Designing a minibinder against primosomal replication protein N

An exposed β-strand poses an awkward chemical problem: a partner has to satisfy its backbone hydrogen bonds while fitting side chains among acidic, basic and greasy neighbours. Such was the site here, on primosomal replication protein N from Alcaligenaceae, and the binder was a 69-residue miniprotein. All structures and binding outcomes below came from prediction, and none was measured.

Target sequence: MFVNQVQLQARLLEVKPLRHTPAGLPALDLVLQHQSEIIEASHPRMIELIIHARILGETAMVMSGVALGSEVRVKGFLAQARKNSGRVILHIQSVQFPSNAVAMVHSTV

Starting binder: QNIRYKIDVKSEKFRKRVEELLKKVEAGELSAEEVIEKIEEIMKEAEKEGYSGMVQVRINNIVVVIQNQ

In the starting model, the binder's third strand paired with the target's, with V63, V65 and Q67 making backbone hydrogen bonds to target F97, V95 and Q93. Binder E40, on the second helix, formed a salt bridge with target K75. Each candidate was built on the best design so far, the baseline, and compared with it. All swaps refer to the binder.

1. K6N, M54L and V63I together left predicted binding about the same. Binder residue 6 still only grazed target V109, and L54 lay against target E58 as methionine had. On the pairing strand, I63 kept valine's backbone bond to target F97 and its contacts with F97 and S99. None of the swaps was kept.

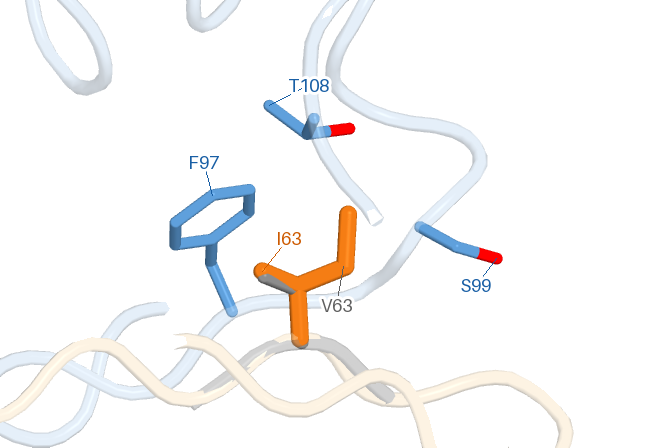
V63I beside target F97, S99 and T108, with the old side chain gray, the new one orange and target residues blue. The close-ups each come from a single predicted structure, whose polar contacts are dashed; a bond that most other predictions lack is treated as absent in the text.

2. E40K was predicted to impair binding severely. The glutamate had formed a salt bridge with target K75 and a hydrogen bond to target S94, whereas the lysine variant had no reliable docking arrangement. Putting a positive charge beside K75 probably turned attraction into repulsion, and the swap was dropped.

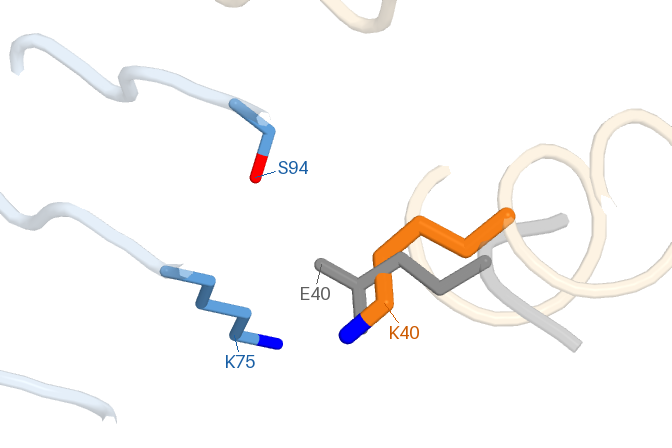
E40K with target K75 and S94.

3. Q69I increased predicted affinity. At the binder's C-terminus, glutamine had only brushed target F77, while isoleucine settled against target L56, a plausible hydrophobic gain. Elsewhere, binder K6 picked up a salt bridge with target E58 and binder R58 lost contact with target V109, so the benefit may not have been purely local. This became the baseline.

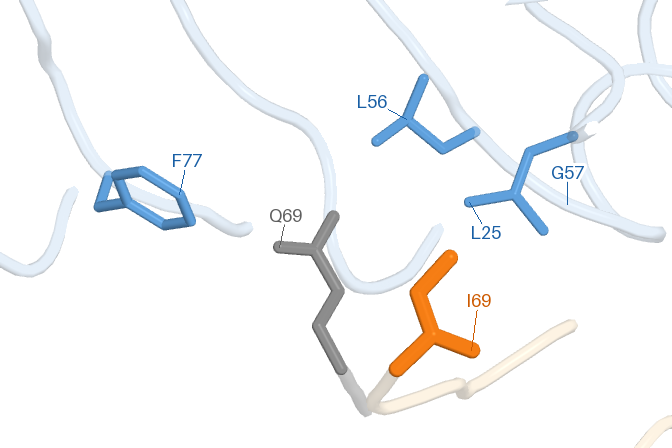
Q69I among target L25, L56, G57 and F77.

4. I62W made no appreciable difference in silico. On the pairing strand, isoleucine had rested on target Q96, and the larger indole also covered target E71, F97 and P98. The wider footprint brought no evident benefit, and the baseline kept isoleucine.

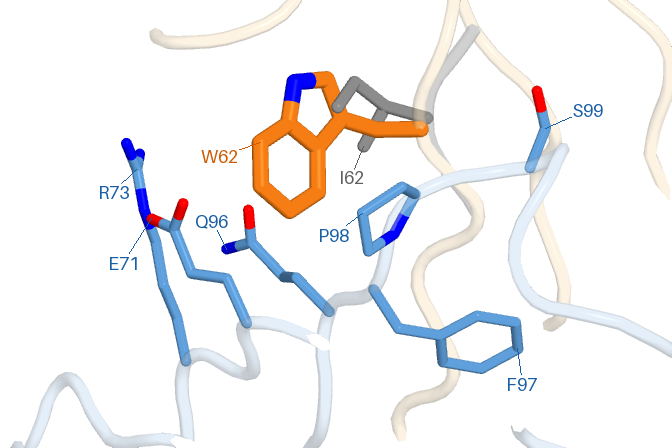
I62W with target E71, R73 and Q96 through S99.

5. I66Y underperformed by a wide margin in silico. Tyrosine lay against target S94 just as isoleucine had, and binder Q67 even gained contact with target G57, so the contacts did not explain the loss. A compact, β-branched residue may simply suit this strand position better. I66 stayed.

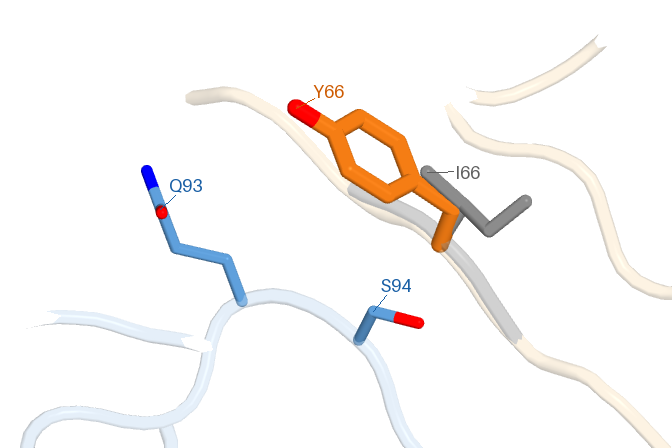
I66Y next to target Q93 and S94.

6. With N61E, predicted affinity decreased sharply. This asparagine, in the loop leading into the pairing strand, had made backbone hydrogen bonds with target S99. The glutamate variant could not be placed with confidence. Asparagine readily adopts turn conformations that glutamate disfavors, so the loop's shape may have suffered. The swap was discarded.

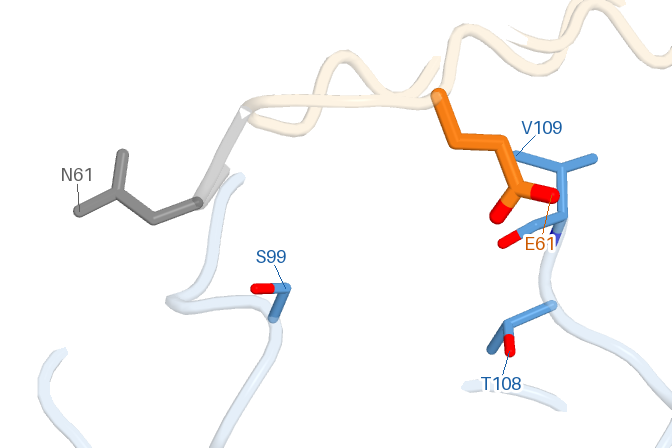
N61E laid onto the earlier design's pose, near target S99, T108 and V109.

7. V65F was predicted to weaken binding greatly. Valine had sat mid-strand against target T59 and V95, with its backbone bonded to V95. With phenylalanine, no dependable complex emerged. The ring was probably too large for the space between the target's helix and strand, and the baseline stood.

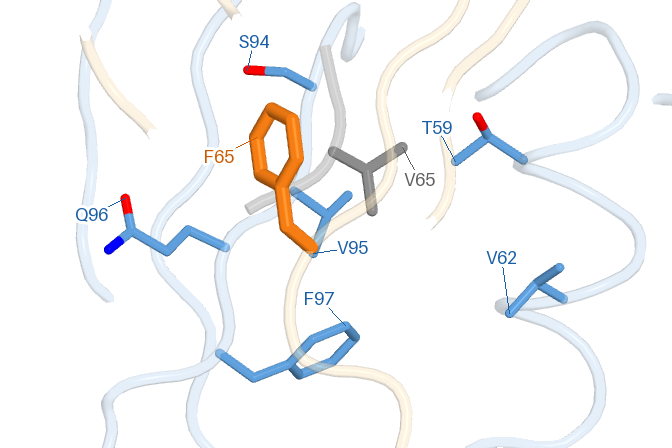
V65F with target T59, V62 and S94 through F97.

8. V63F fell far below the baseline in silico. The ring kept the contacts with target F97 but traded target S99 for V102 and M104, while binder Q56 reached target V105. Meanwhile, the binder lost K6's salt bridge, one of N61's hydrogen bonds and V65's contact with target V95. The extra bulk seemed to unsettle the wider interface, and it was not kept.

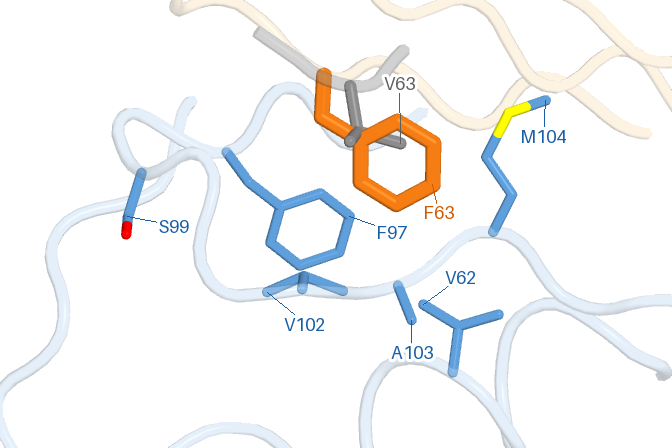
V63F with target V62, F97, S99 and V102 through M104.

9. I62V left predicted affinity essentially unchanged. Valine rested on target Q96 as isoleucine had, and binder Q67 added a contact with target T59. Having accepted both a larger and a smaller residue, position 62 looked permissive. The baseline remained as it was.

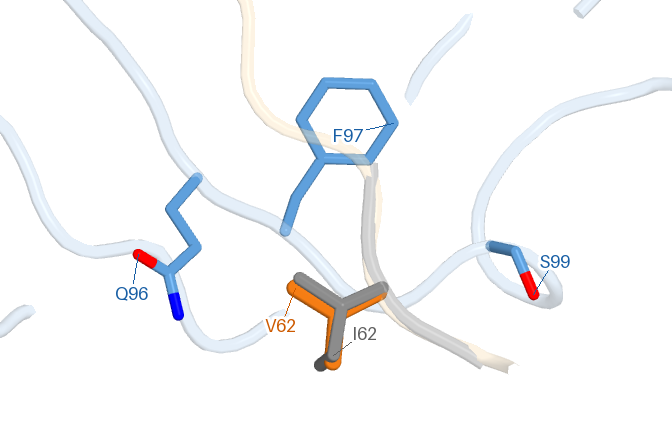
I62V beside target Q96, F97 and S99.

10. M54R was predicted to strengthen binding. On the binder's second strand, methionine had merely leaned on target E58. Arginine preserved that contact while adding a salt bridge to E58 and a hydrogen bond to target T59. This charge pairing likely outweighed the lost contact between binder V65 and target V95. R54 joined I69 in the baseline.

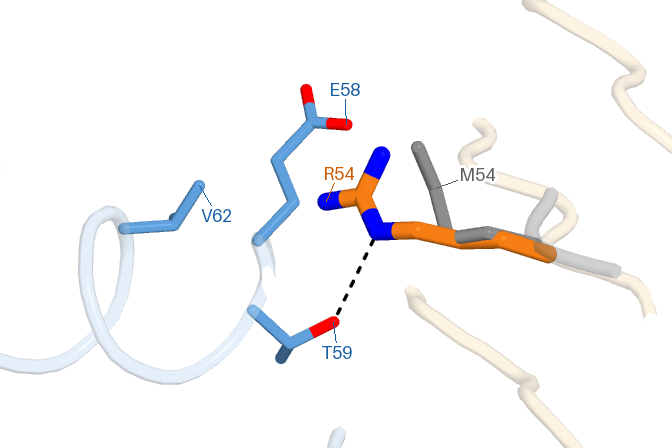
M54R with target E58, T59 and V62.

11. N60G, I62W and V65I together performed about level with the baseline in silico. Binder loop residue 60 hardly reached target S99 either way. W62 extended from target Q96 onto F97 and P98, and I65 added target V62 to the contact with T59. Despite the extra packing, the set was not carried forward.

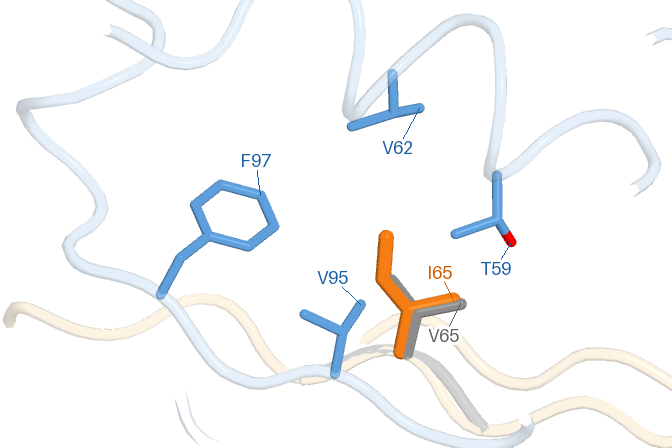
V65I among target T59, V62, V95 and F97.

12. Y5K, I62W and V65I together outperformed the baseline in silico. Binder loop residue 5 had no consistent target contact before or after. W62 now spread from target Q96 across E71, R73, F97 and P98, and I65 touched target V62 and V95 as well as T59. Fuller packing may have helped, but the same two strand swaps had brought no gain alongside N60G, so no single change could take the credit. All three entered the baseline.

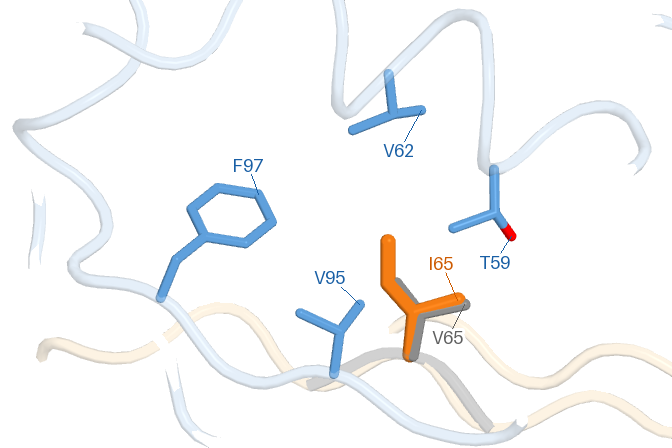
V65I with target T59, V62, V95 and F97.

13. E40K, on this newer baseline, was predicted to impair binding heavily. Lysine only skimmed target S94 and Q96, forfeiting glutamate's salt bridge with target K75 and hydrogen bond to S94. The changes adopted since its earlier test had evidently not compensated for the charge reversal. E40 was retained.

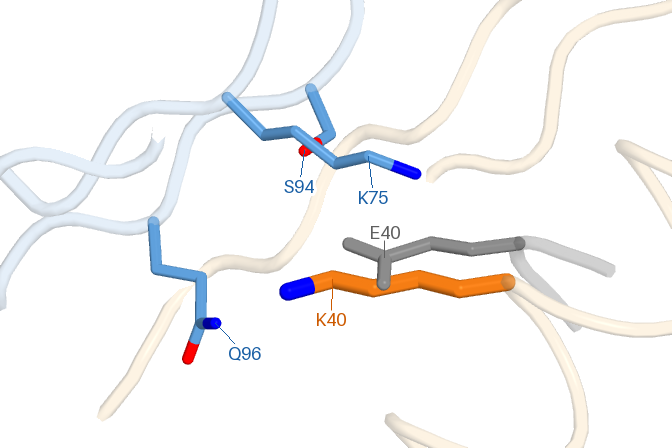
E40K near target K75, S94 and Q96.

14. N2S, I65S and Q67R together decreased predicted affinity steeply. No credible bound arrangement was found. Binder N2 had made no lasting contact, but I65 had packed against target T59, V62 and V95, and Q67 had hydrogen-bonded to target T59 and the backbone of target L56. Losing the greasy side chain or lengthening the polar one could each have been responsible. The set was dropped.

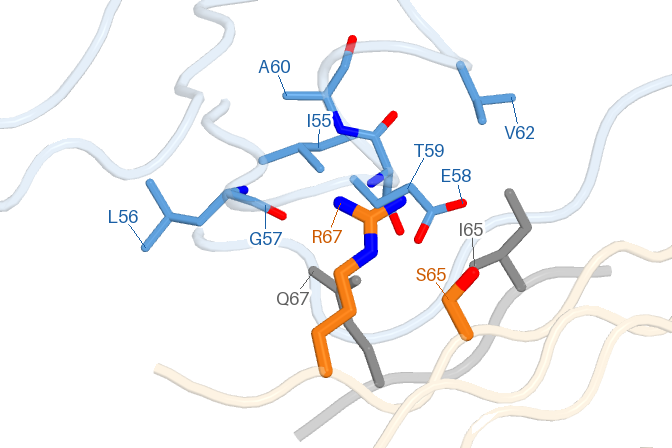
I65S and Q67R laid onto the earlier design's pose, with target I55 through A60 and V62.

15. V63L was predicted to weaken binding. Leucine held on to target F97 but lost valine's contact with target S99, while binder Q1 gained one with target M104. Since isoleucine had been tolerated here in a combination and phenylalanine had fared badly, the position seemed to prefer β-branching. Valine stayed.

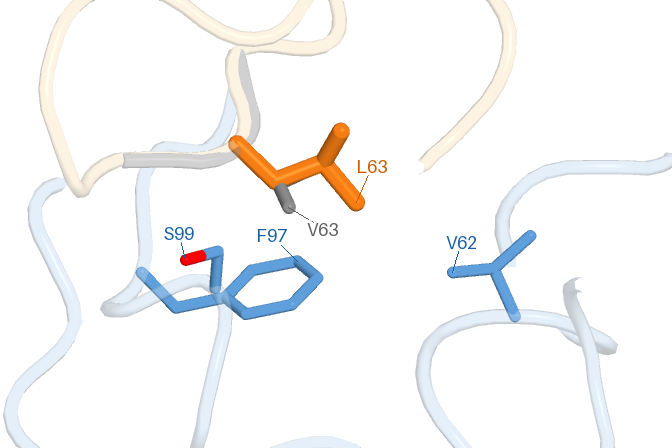
V63L beside target V62, F97 and S99.

16. K6R, W62M and I66W together underperformed badly in silico. R6 lost lysine's salt bridge with target E58. M62 gave up target E71 and R73, though it gained a backbone hydrogen bond with target S99. W66 only grazed target Q93 and S94, and binder E40 lost its bond to S94, while binder I65 gained contacts with S94 and F97. The result echoed I66Y but could not be pinned on one swap, and none was kept.

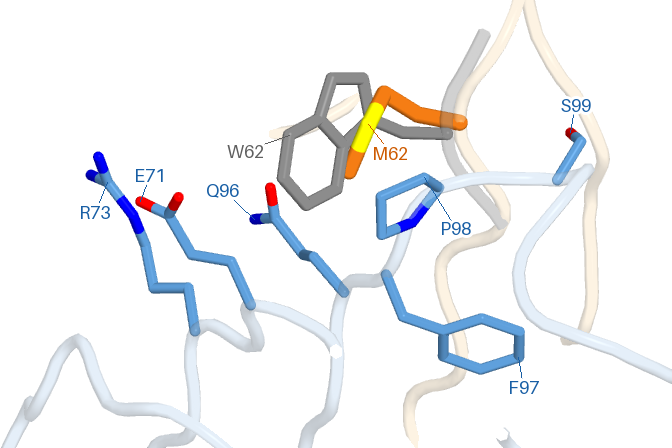
W62M with target E71, R73 and Q96 through S99.

17. E40Q decreased predicted affinity. Glutamine still packed against target K75 and hydrogen-bonded to both K75 and S94, but could not form the salt bridge. Its similar shape suggested that the negative charge itself mattered, and the loss was milder than with lysine. Glutamate remained.

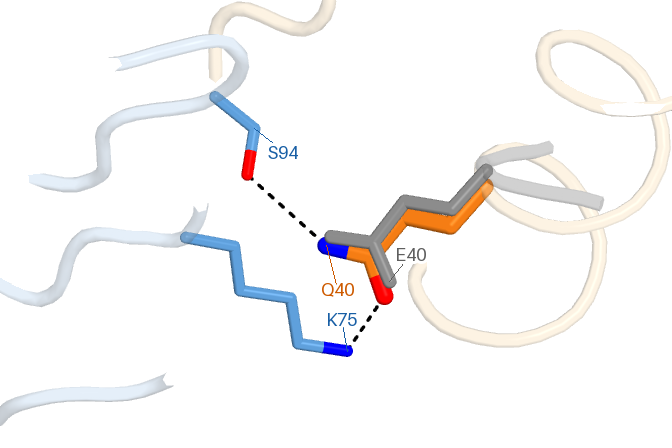
E40Q with target K75 and S94.

The best design overall was candidate 12, carrying Y5K, M54R, I62W, V65I and Q69I. It was predicted to bind far better than the starting design, with a confidently modelled interface.

Final binder: QNIRKKIDVKSEKFRKRVEELLKKVEAGELSAEEVIEKIEEIMKEAEKEGYSGRVQVRINNWVVIIQNI

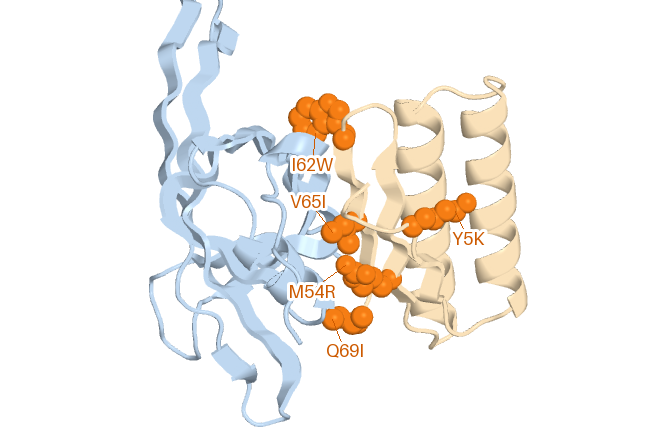
The whole final complex, with the target pale blue, the binder pale orange and side chains that differ from the start as orange spheres.

For this target, the predictions favored a binder strand paired with target Q93 through F97 and lined with compact, β-branched side chains: valine or isoleucine at binder positions 63 and 65, and isoleucine at 66. Aromatic rings at those positions were the thing to avoid, as was leucine at 63. Binder position 62 was more forgiving and had room for tryptophan. At the ends of the strand, the best model kept N61, where glutamate was strongly disfavored, and the hydrogen-bonding Q67, which was never changed alone. A hydrophobic residue at 69 suited target L56.

Around that strand, the predictions favored complementary charge: glutamate at binder position 40 facing target K75, and arginine at 54 facing target E58, which binder K6 also reached. Neutralizing position 40 cost predicted affinity, and making it positive cost far more.